User: The target is a carboxymuconolactone decarboxylase family protein from Microbacteriaceae, possibly just one domain. Where does my 68-residue minibinder sit?

Target: MEPVERLRRLAVDGEHSRSLAPRSLDGRSLALSRIAALIAVGGPEASFGSEVDAAISEGATAEEIVDVLAGVIPVAGMPRAVAAAPKLALALGYDDLLEAD

Starting binder: EEERKRRASAVVELFAKLADIFAEPIEENPELRSAFADAEEAIENSDDLREIIRRFIELFQRLARALQ

The two are predicted to dock like this:
């Protein structure tokens, strides 16, 4: 079975995801979880921007997003959290600091 | 505008929390300790949120390199 065909079947059978995602984890919680994952893996600056925008679109507050970084430190470790802080800050306050959008 | 200020204020709170968490590494390096203390004082006396955020970003980038 080809990998592309497996992915196509999963997309058609997205009923599993539909059944689980909407019921158990709302969009705000999912977006915040993705930000936490970016912190832990050392994600790129652009990904932080995308996920913060997604979180805000889902109703997350800036305060909640900040709490994710602080709360993840015991799990992700200091080096990862310190490296992520500037990226998260730019994503949250970027409108004021950048003129070349 | 109000949302922009709220987001900037949240960023400032984040950096303040992280400065407390990183107190031990900062105290081990006198230059970092001095730089953080100067930045903290400037931030408390400034109402230019753009400059405040930029200062925090620069300080944390230096800290990240020091922890490498």
């Amino acid at each position: 079975m080809e990998p592309v065909e497996r992915l196509r079947r999963l997309a058609v059978d997205g009923e599993h995801s539909r059944s689980l995602a909407p019921r158990s984890l709302d969009g705000r919680s999912l977006a915040l979880s993705r930000i936490a994952a970016l912190i832990a893996v050392g994600g790129p600056e652009a990904s932080f921007g995308s996920e913060v925008d997604a979180a805000i679109s889902e109703g997350a507050t800036a305060e909640e997003i900040v709490d994710v970084l602080a709360g993840v430190i015991p799990v992700a470790g200091m080096p990862r959290a310190v490296a992520a802080a500037p990226k998260l800050a730019l994503a949250l306050g970027y409108d004021d600091l950048l003129e070349a959008d | 505008e109000e949302e922009r200020k709220r987001r900037a204020s949240a960023v400032v709170e984040l950096f303040a929390k992280l400065a407390d968490i990183f107190a031990e590494p900062i105290e081990e390096n006198p230059e970092l300790r001095s730089a953080f203390a100067d930045a903290e004082e400037a931030i408390e006396n400034s109402d230019d949120l753009r400059e405040i955020i930029r200062r925090f970003i620069e300080l944390f980038q230096r800290l990240a390199r020091a922890l490498q």

Expert: Its first and third helices lie against a largely nonpolar, helical surface within target residues A62 to L97, bordered by acidic side chains. All structures and binding effects here are computed, not measured, and may be mistaken.

User: Binder I57 contacts target P86 and L90, and binder Q61 also meets P86. Claim: I57V with Q61E binds better than the starting design. Agree or disagree?

Expert: Disagree; it's predicted to be about equal. Both replacements keep those contacts, perhaps because their shapes change little. The start remains the incumbent, our best design so far.

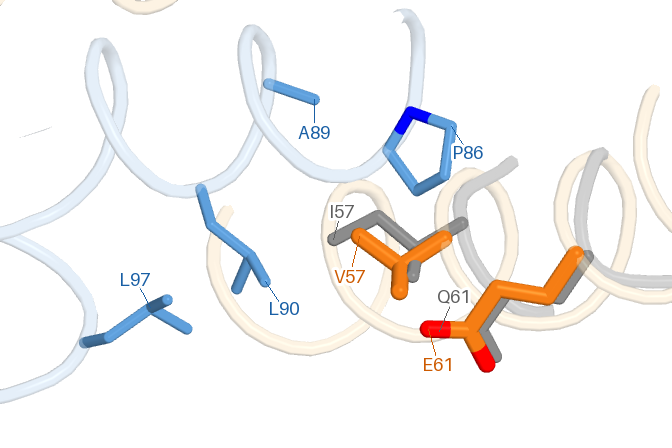
I57V and Q61E near target P86, A89, L90 and L97, with old side chains gray, new ones orange and target residues blue. Each close-up shows one of several predicted models, with close polar atoms joined by dashes; the text goes by what most predictions agree on, which may be fewer bonds.

User: Binder R50 touches target L97, while F60 rests on target A85 and P86. State whether R50E with F60Q is favourable or unfavourable.

Expert: Unfavourable in the prediction, with no reliable pose. Losing a nonpolar ring or adding negative charge near an acidic region could each be responsible.

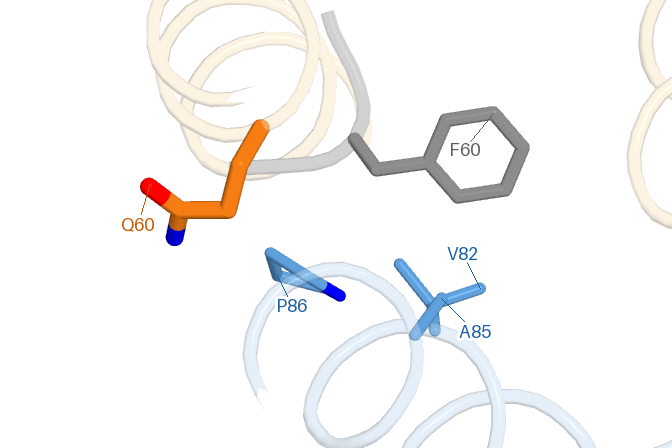
F60Q beside target V82, A85 and P86.

User: Binder R4 forms a salt bridge with target D96. Before I order R4Y, does it hurt binding?

Expert: No, it's modelled as essentially neutral. Tyrosine meets target L97 instead, which may offset the lost bridge. The incumbent stays.

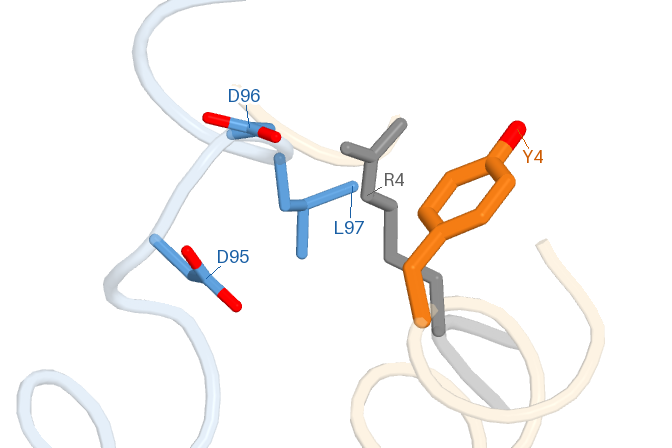
R4Y with target D95, D96 and L97.

User: Binder L14, in the first helix, lies against target V66 and L69. Does L14P bind less well than the incumbent?

Expert: No, it's predicted to bind far better, and becomes the incumbent. The pose shifts: P14 meets target A62, binder F15 gains target L92 and G93, and binder L18 gains V66, while R7, A10 and V11 lose contacts. Proline usually disrupts helices, but here it may let larger nonpolar neighbours settle against the target.

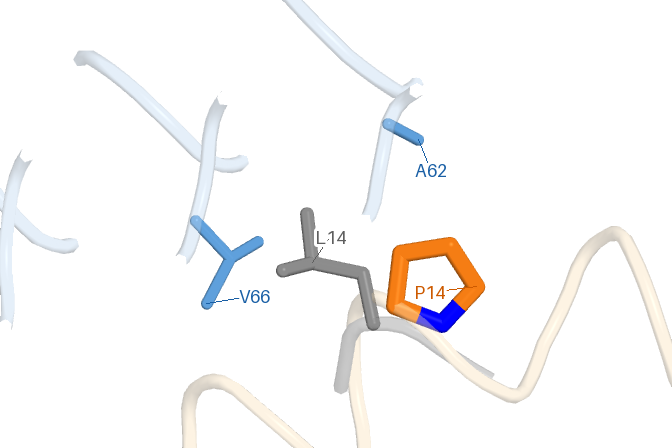
L14P near target A62 and V66, with the old binder laid onto the new pose.

User: Binder P14 touches target A62, Q61 grazes P86, and L63 and L67 meet V82, the former only lightly. Claim: P14V, Q61I, L63F and L67Y together improve binding. Agree?

Expert: Disagree; the prediction is far worse, without a dependable pose. Removing proline might undo the shift, or the larger rings might crowd target V82.

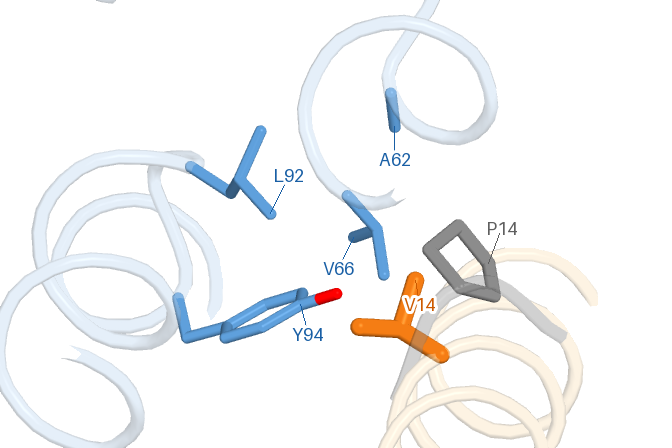
P14V amid target A62, V66, L92 and Y94.

User: Binder L18 contacts target V66, L69 and A89; F60 covers target A85, P86 and A89. Is L18Q with F60L favourable or unfavourable?

Expert: Strongly unfavourable, as computed, and the placement becomes uncertain. One mutation puts a polar group into a nonpolar patch and the other shrinks a broad contact, so either could matter.

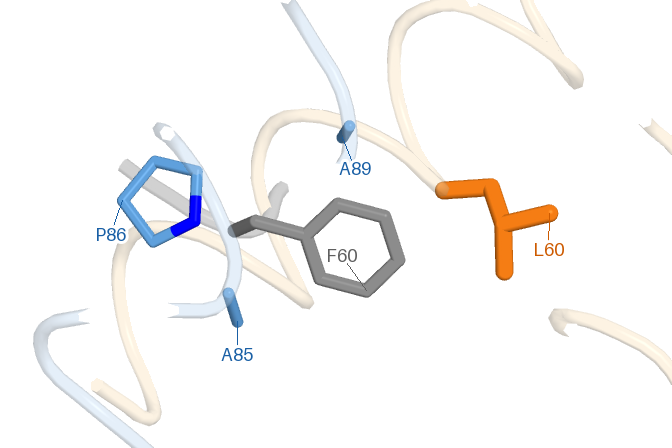
F60L laid onto the earlier pose, by target A85, P86 and A89.

User: In the binder's third helix, R54 brushes target L97, L63 brushes V82, A64 sits against V82 and P86, and L67 meets V82. Would ordering R54K, L63E, A64Q and L67V together cost me binding?

Expert: Yes, predicted binding suffers badly, and no convincing pose emerges. Polar groups around target V82 are plausible culprits, though no mutation is isolated.

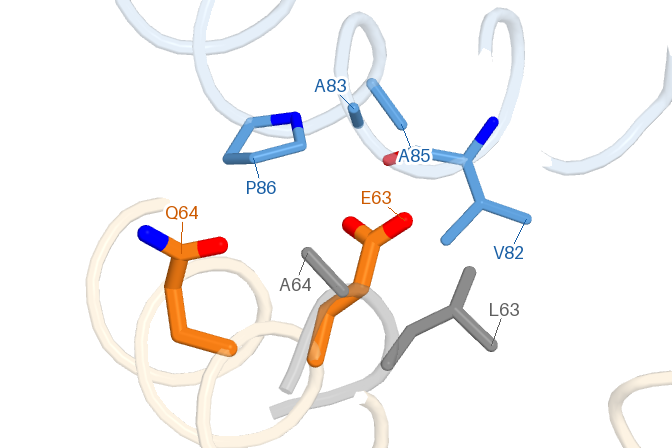
A64Q and L63E laid onto the earlier pose, near target V82, A83, A85 and P86.

User: Binder I57 now touches target A89 and L90. Does I57A bind less well than the incumbent?

Expert: Yes, far less well in the model. Alanine keeps L90 but loses A89, and other contacts rearrange. Valine was tolerated in the earlier pose, so a methyl group is probably just too small.

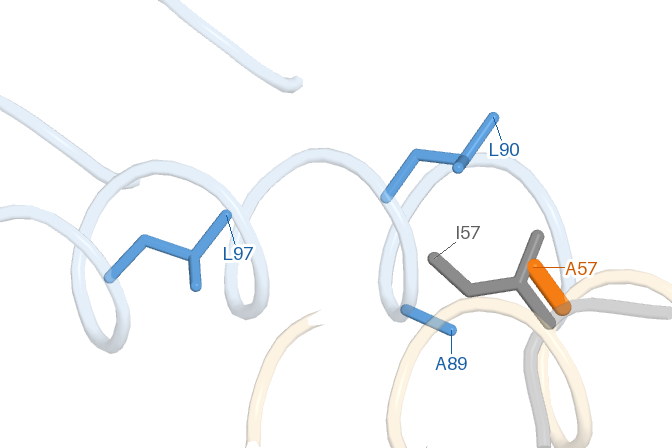
I57A facing target A89, L90 and L97.

User: Binder V11 skims target D96, and terminal Q68 skims target A83. Claim: V11T with Q68S is a better binder. Agree or disagree?

Expert: Agree, it's predicted to bind better and takes over as incumbent. T11 still skims D96, and S68 has no persistent contact. The contacts don't explain the gain.

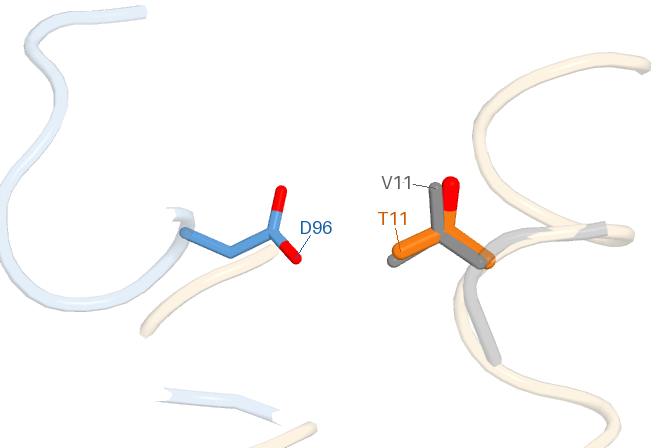
V11T next to target D96.

User: Binder L18 sits against target V66, L69 and A89. State whether L18V is favourable or unfavourable.

Expert: Very unfavourable, by prediction. Valine retains V66 and L69 but trades target A89 for A85. The shorter side chain probably underfills this space.

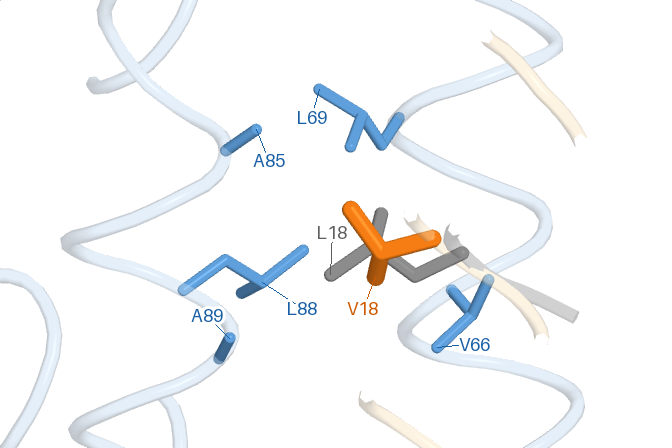
L18V among target V66, L69, A85, L88 and A89.

User: Binder F22 nestles among target L69, M78, A81, V82 and A85, while Q61 grazes P86. Before F22Y with Q61A goes on the order sheet, does it hurt?

Expert: Yes, expected binding drops sharply, with no trustworthy pose. Tyrosine's hydroxyl may lack room or a partner in that nonpolar pocket, although Q61A could contribute.

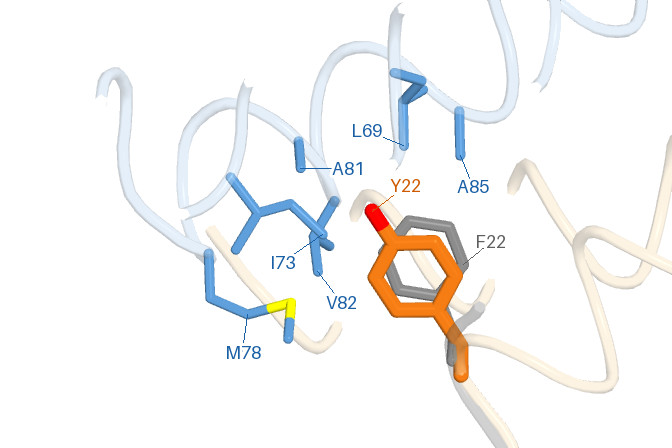
F22Y laid onto the earlier pose, among target L69, I73, M78, A81, V82 and A85.

User: Binder Q61 lightly meets target P86, and A64 touches V82 and P86. Does Q61E with A64I bind less well?

Expert: Yes, much less well computationally, and the pose is unresolved. Q61E was tolerated earlier, so I suspect isoleucine is too bulky at 64, as glutamine may have been.

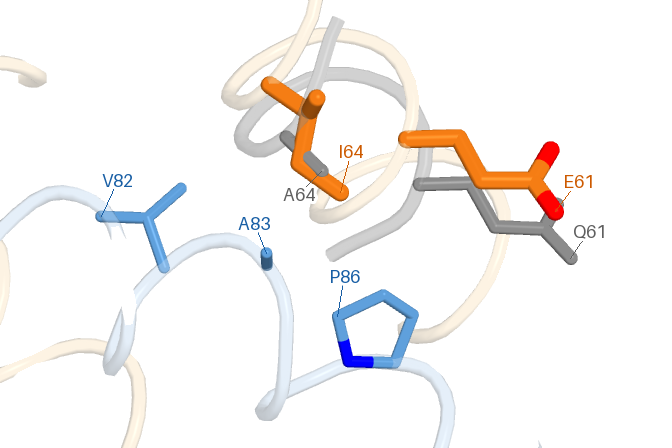
A64I and Q61E against target V82, A83 and P86.

User: Binder F22 fills the pocket by target M78, while loop residue D48 has no lasting contact. Claim: F22Y with D48Y beats the incumbent. Agree?

Expert: Disagree; it's predicted to be far worse, with no settled placement. Both designs carrying F22Y fare badly, which strengthens suspicion of the hydroxyl without isolating it.

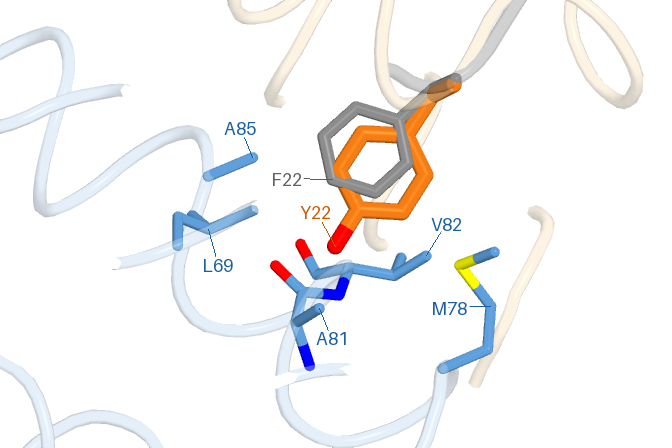
F22Y laid onto the earlier pose, beside target L69, M78, A81, V82 and A85.

User: Binder L18 contacts target V66, L69 and A89, and D48 makes no regular contact. Is L18I with D48P favourable or unfavourable?

Expert: Favourable in the model, making this the incumbent. Isoleucine keeps all those partners, including the A89 that valine lost. P48 has no steady contact but might stiffen the loop. Either mutation could supply the gain.

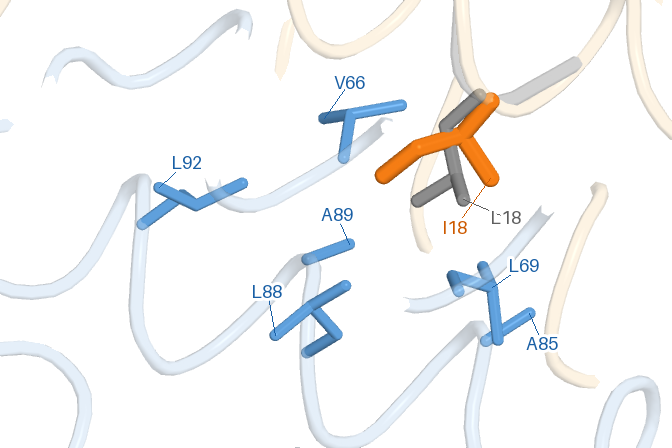
L18I surrounded by target V66, L69, A85, L88, A89 and L92.

User: Here binder L49 touches target D96, and S68 now touches A83. If I order L49E with S68A, does binding suffer?

Expert: No, it's predicted to be essentially neutral. Both contacts lapse, suggesting that these edge positions contribute little. The incumbent holds.

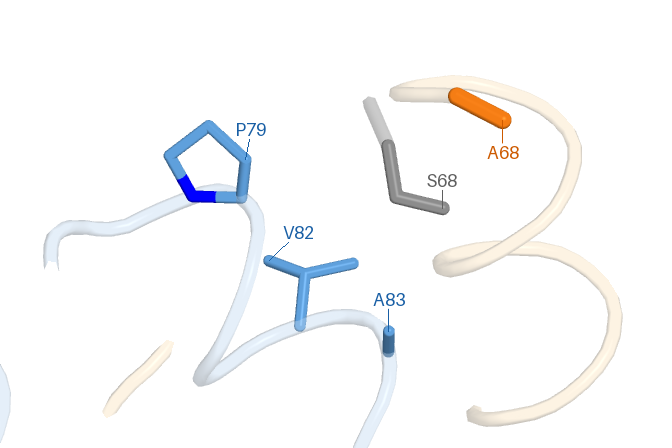
S68A near target P79, V82 and A83.

User: Binder E13 has no stable partner; K17 touches target V66 and forms a salt bridge with D67. Does E13R with K17R bind less well?

Expert: No, about as well by prediction, so the incumbent stays. R13 brushes target E63, while R17 keeps V66 but loses the bridge. Small gains and losses may cancel.

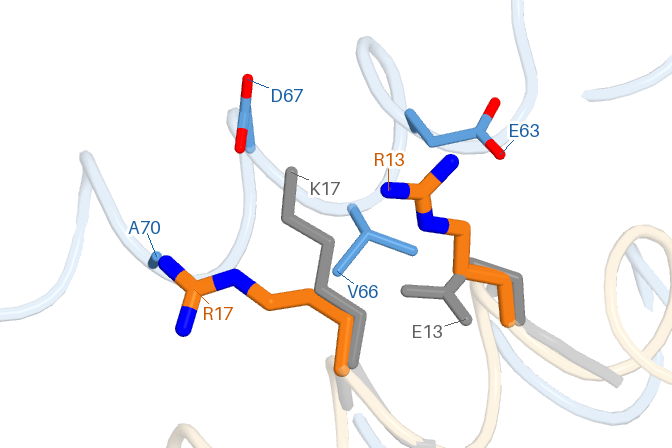
K17R and E13R with target E63, V66, D67 and A70.

User: Binder E3 and K5 make no sustained contact, L63 meets target V82, and S68 meets A83. Claim: E3A, K5L, L63Q and S68D together bind better. Agree?

Expert: Disagree; modelled binding is far worse. Binder Q63 still touches V82, but D68 loses A83 and binder A64 loses target P86. Polar substitutions may loosen this end, though the other mutations can't be excluded.

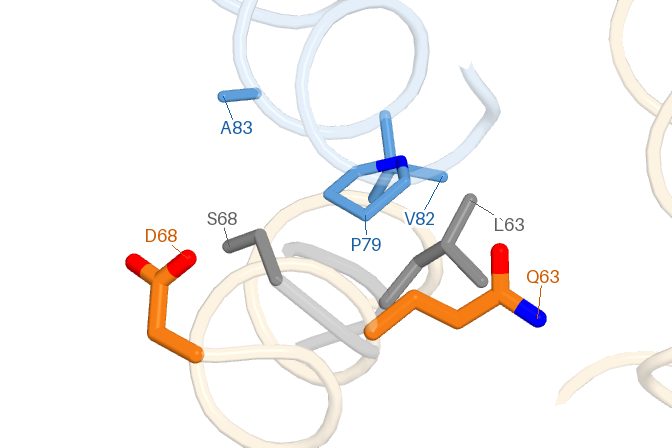
L63Q and S68D by target P79, V82 and A83.

User: Binder A8, E13, P25 and I52 all lack steady target contacts. Is combining A8Y, E13R, P25L and I52V favourable or unfavourable?

Expert: Favourable, as predicted, and it becomes the incumbent. R13 forms a salt bridge with target E63, and L25 reaches target M78; Y8 and V52 gain no lasting partners. Complementary charge and extra nonpolar contact could both help, but neither is isolated.

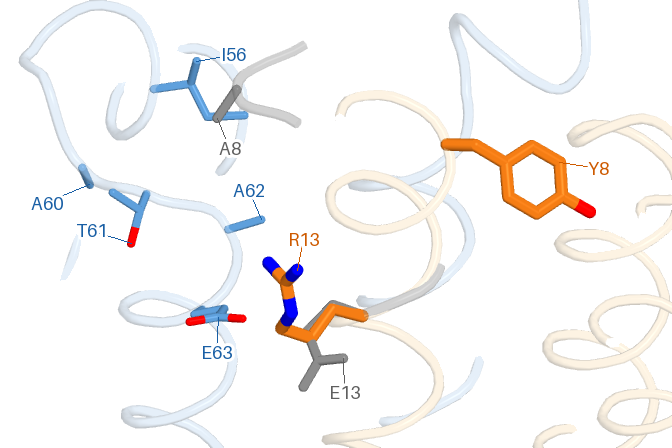
E13R and A8Y near target I56, A60, T61, A62 and E63.

User: Binder K17 touches target E63 and V66 and pairs with D67. Before I order K17R alone, does it hurt?

Expert: No, it looks neutral in the prediction. Arginine loses E63 but keeps V66 and the D67 bridge, so either positive residue seems adequate. The incumbent stands.

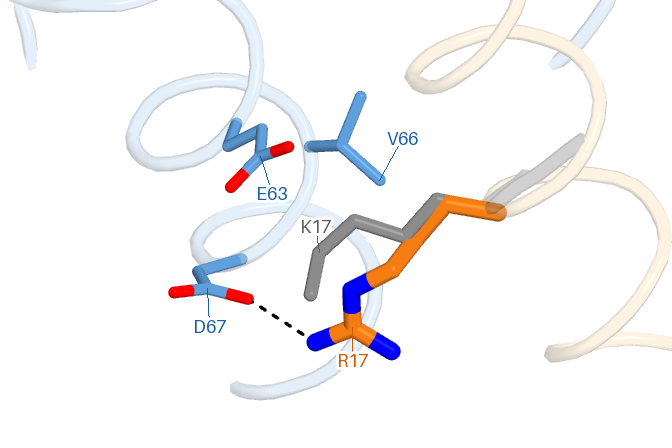
K17R alongside target E63, V66 and D67.

User: Which design is best overall?

Expert: The one carrying A8Y, V11T, E13R, L14P, L18I, P25L, D48P, I52V and Q68S. It has a confidently modelled interface and is predicted to bind far better than the start.

Final binder: EEERKRRYSATVRPFAKIADIFAELIEENPELRSAFADAEEAIENSDPLREVIRRFIELFQRLARALS

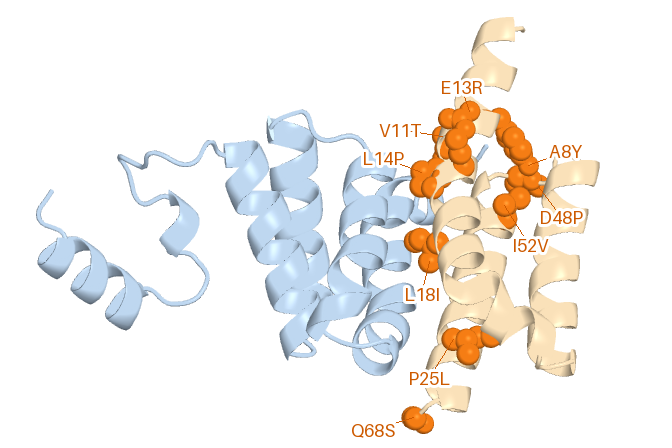
The final complex, with the target pale blue, the binder pale orange and side chains that differ from the start as orange spheres.

User: What does this target want from a binder?

Expert: The predictions favor closely fitted nonpolar side chains. In the binder's first helix, that means proline at 14, F15 against target L92 and G93, isoleucine or leucine at 18, and phenylalanine at 22 in the pocket by target M78, with L25 nearby. In the third helix, they favor I57 against target A89 and L90, F60 over A85 and P86, a small residue at 64, and leucines at 63 and 67 around V82. At the rim, positive residues at binder 13 and 17 complement target E63 and D67.

The clearest things to avoid are valine at 18 and alanine at 57. Tyrosine at 22, replacing F60, bulk at 64 and polar residues at 18 or 63 also look unfavourable, though that evidence comes only from combined mutations.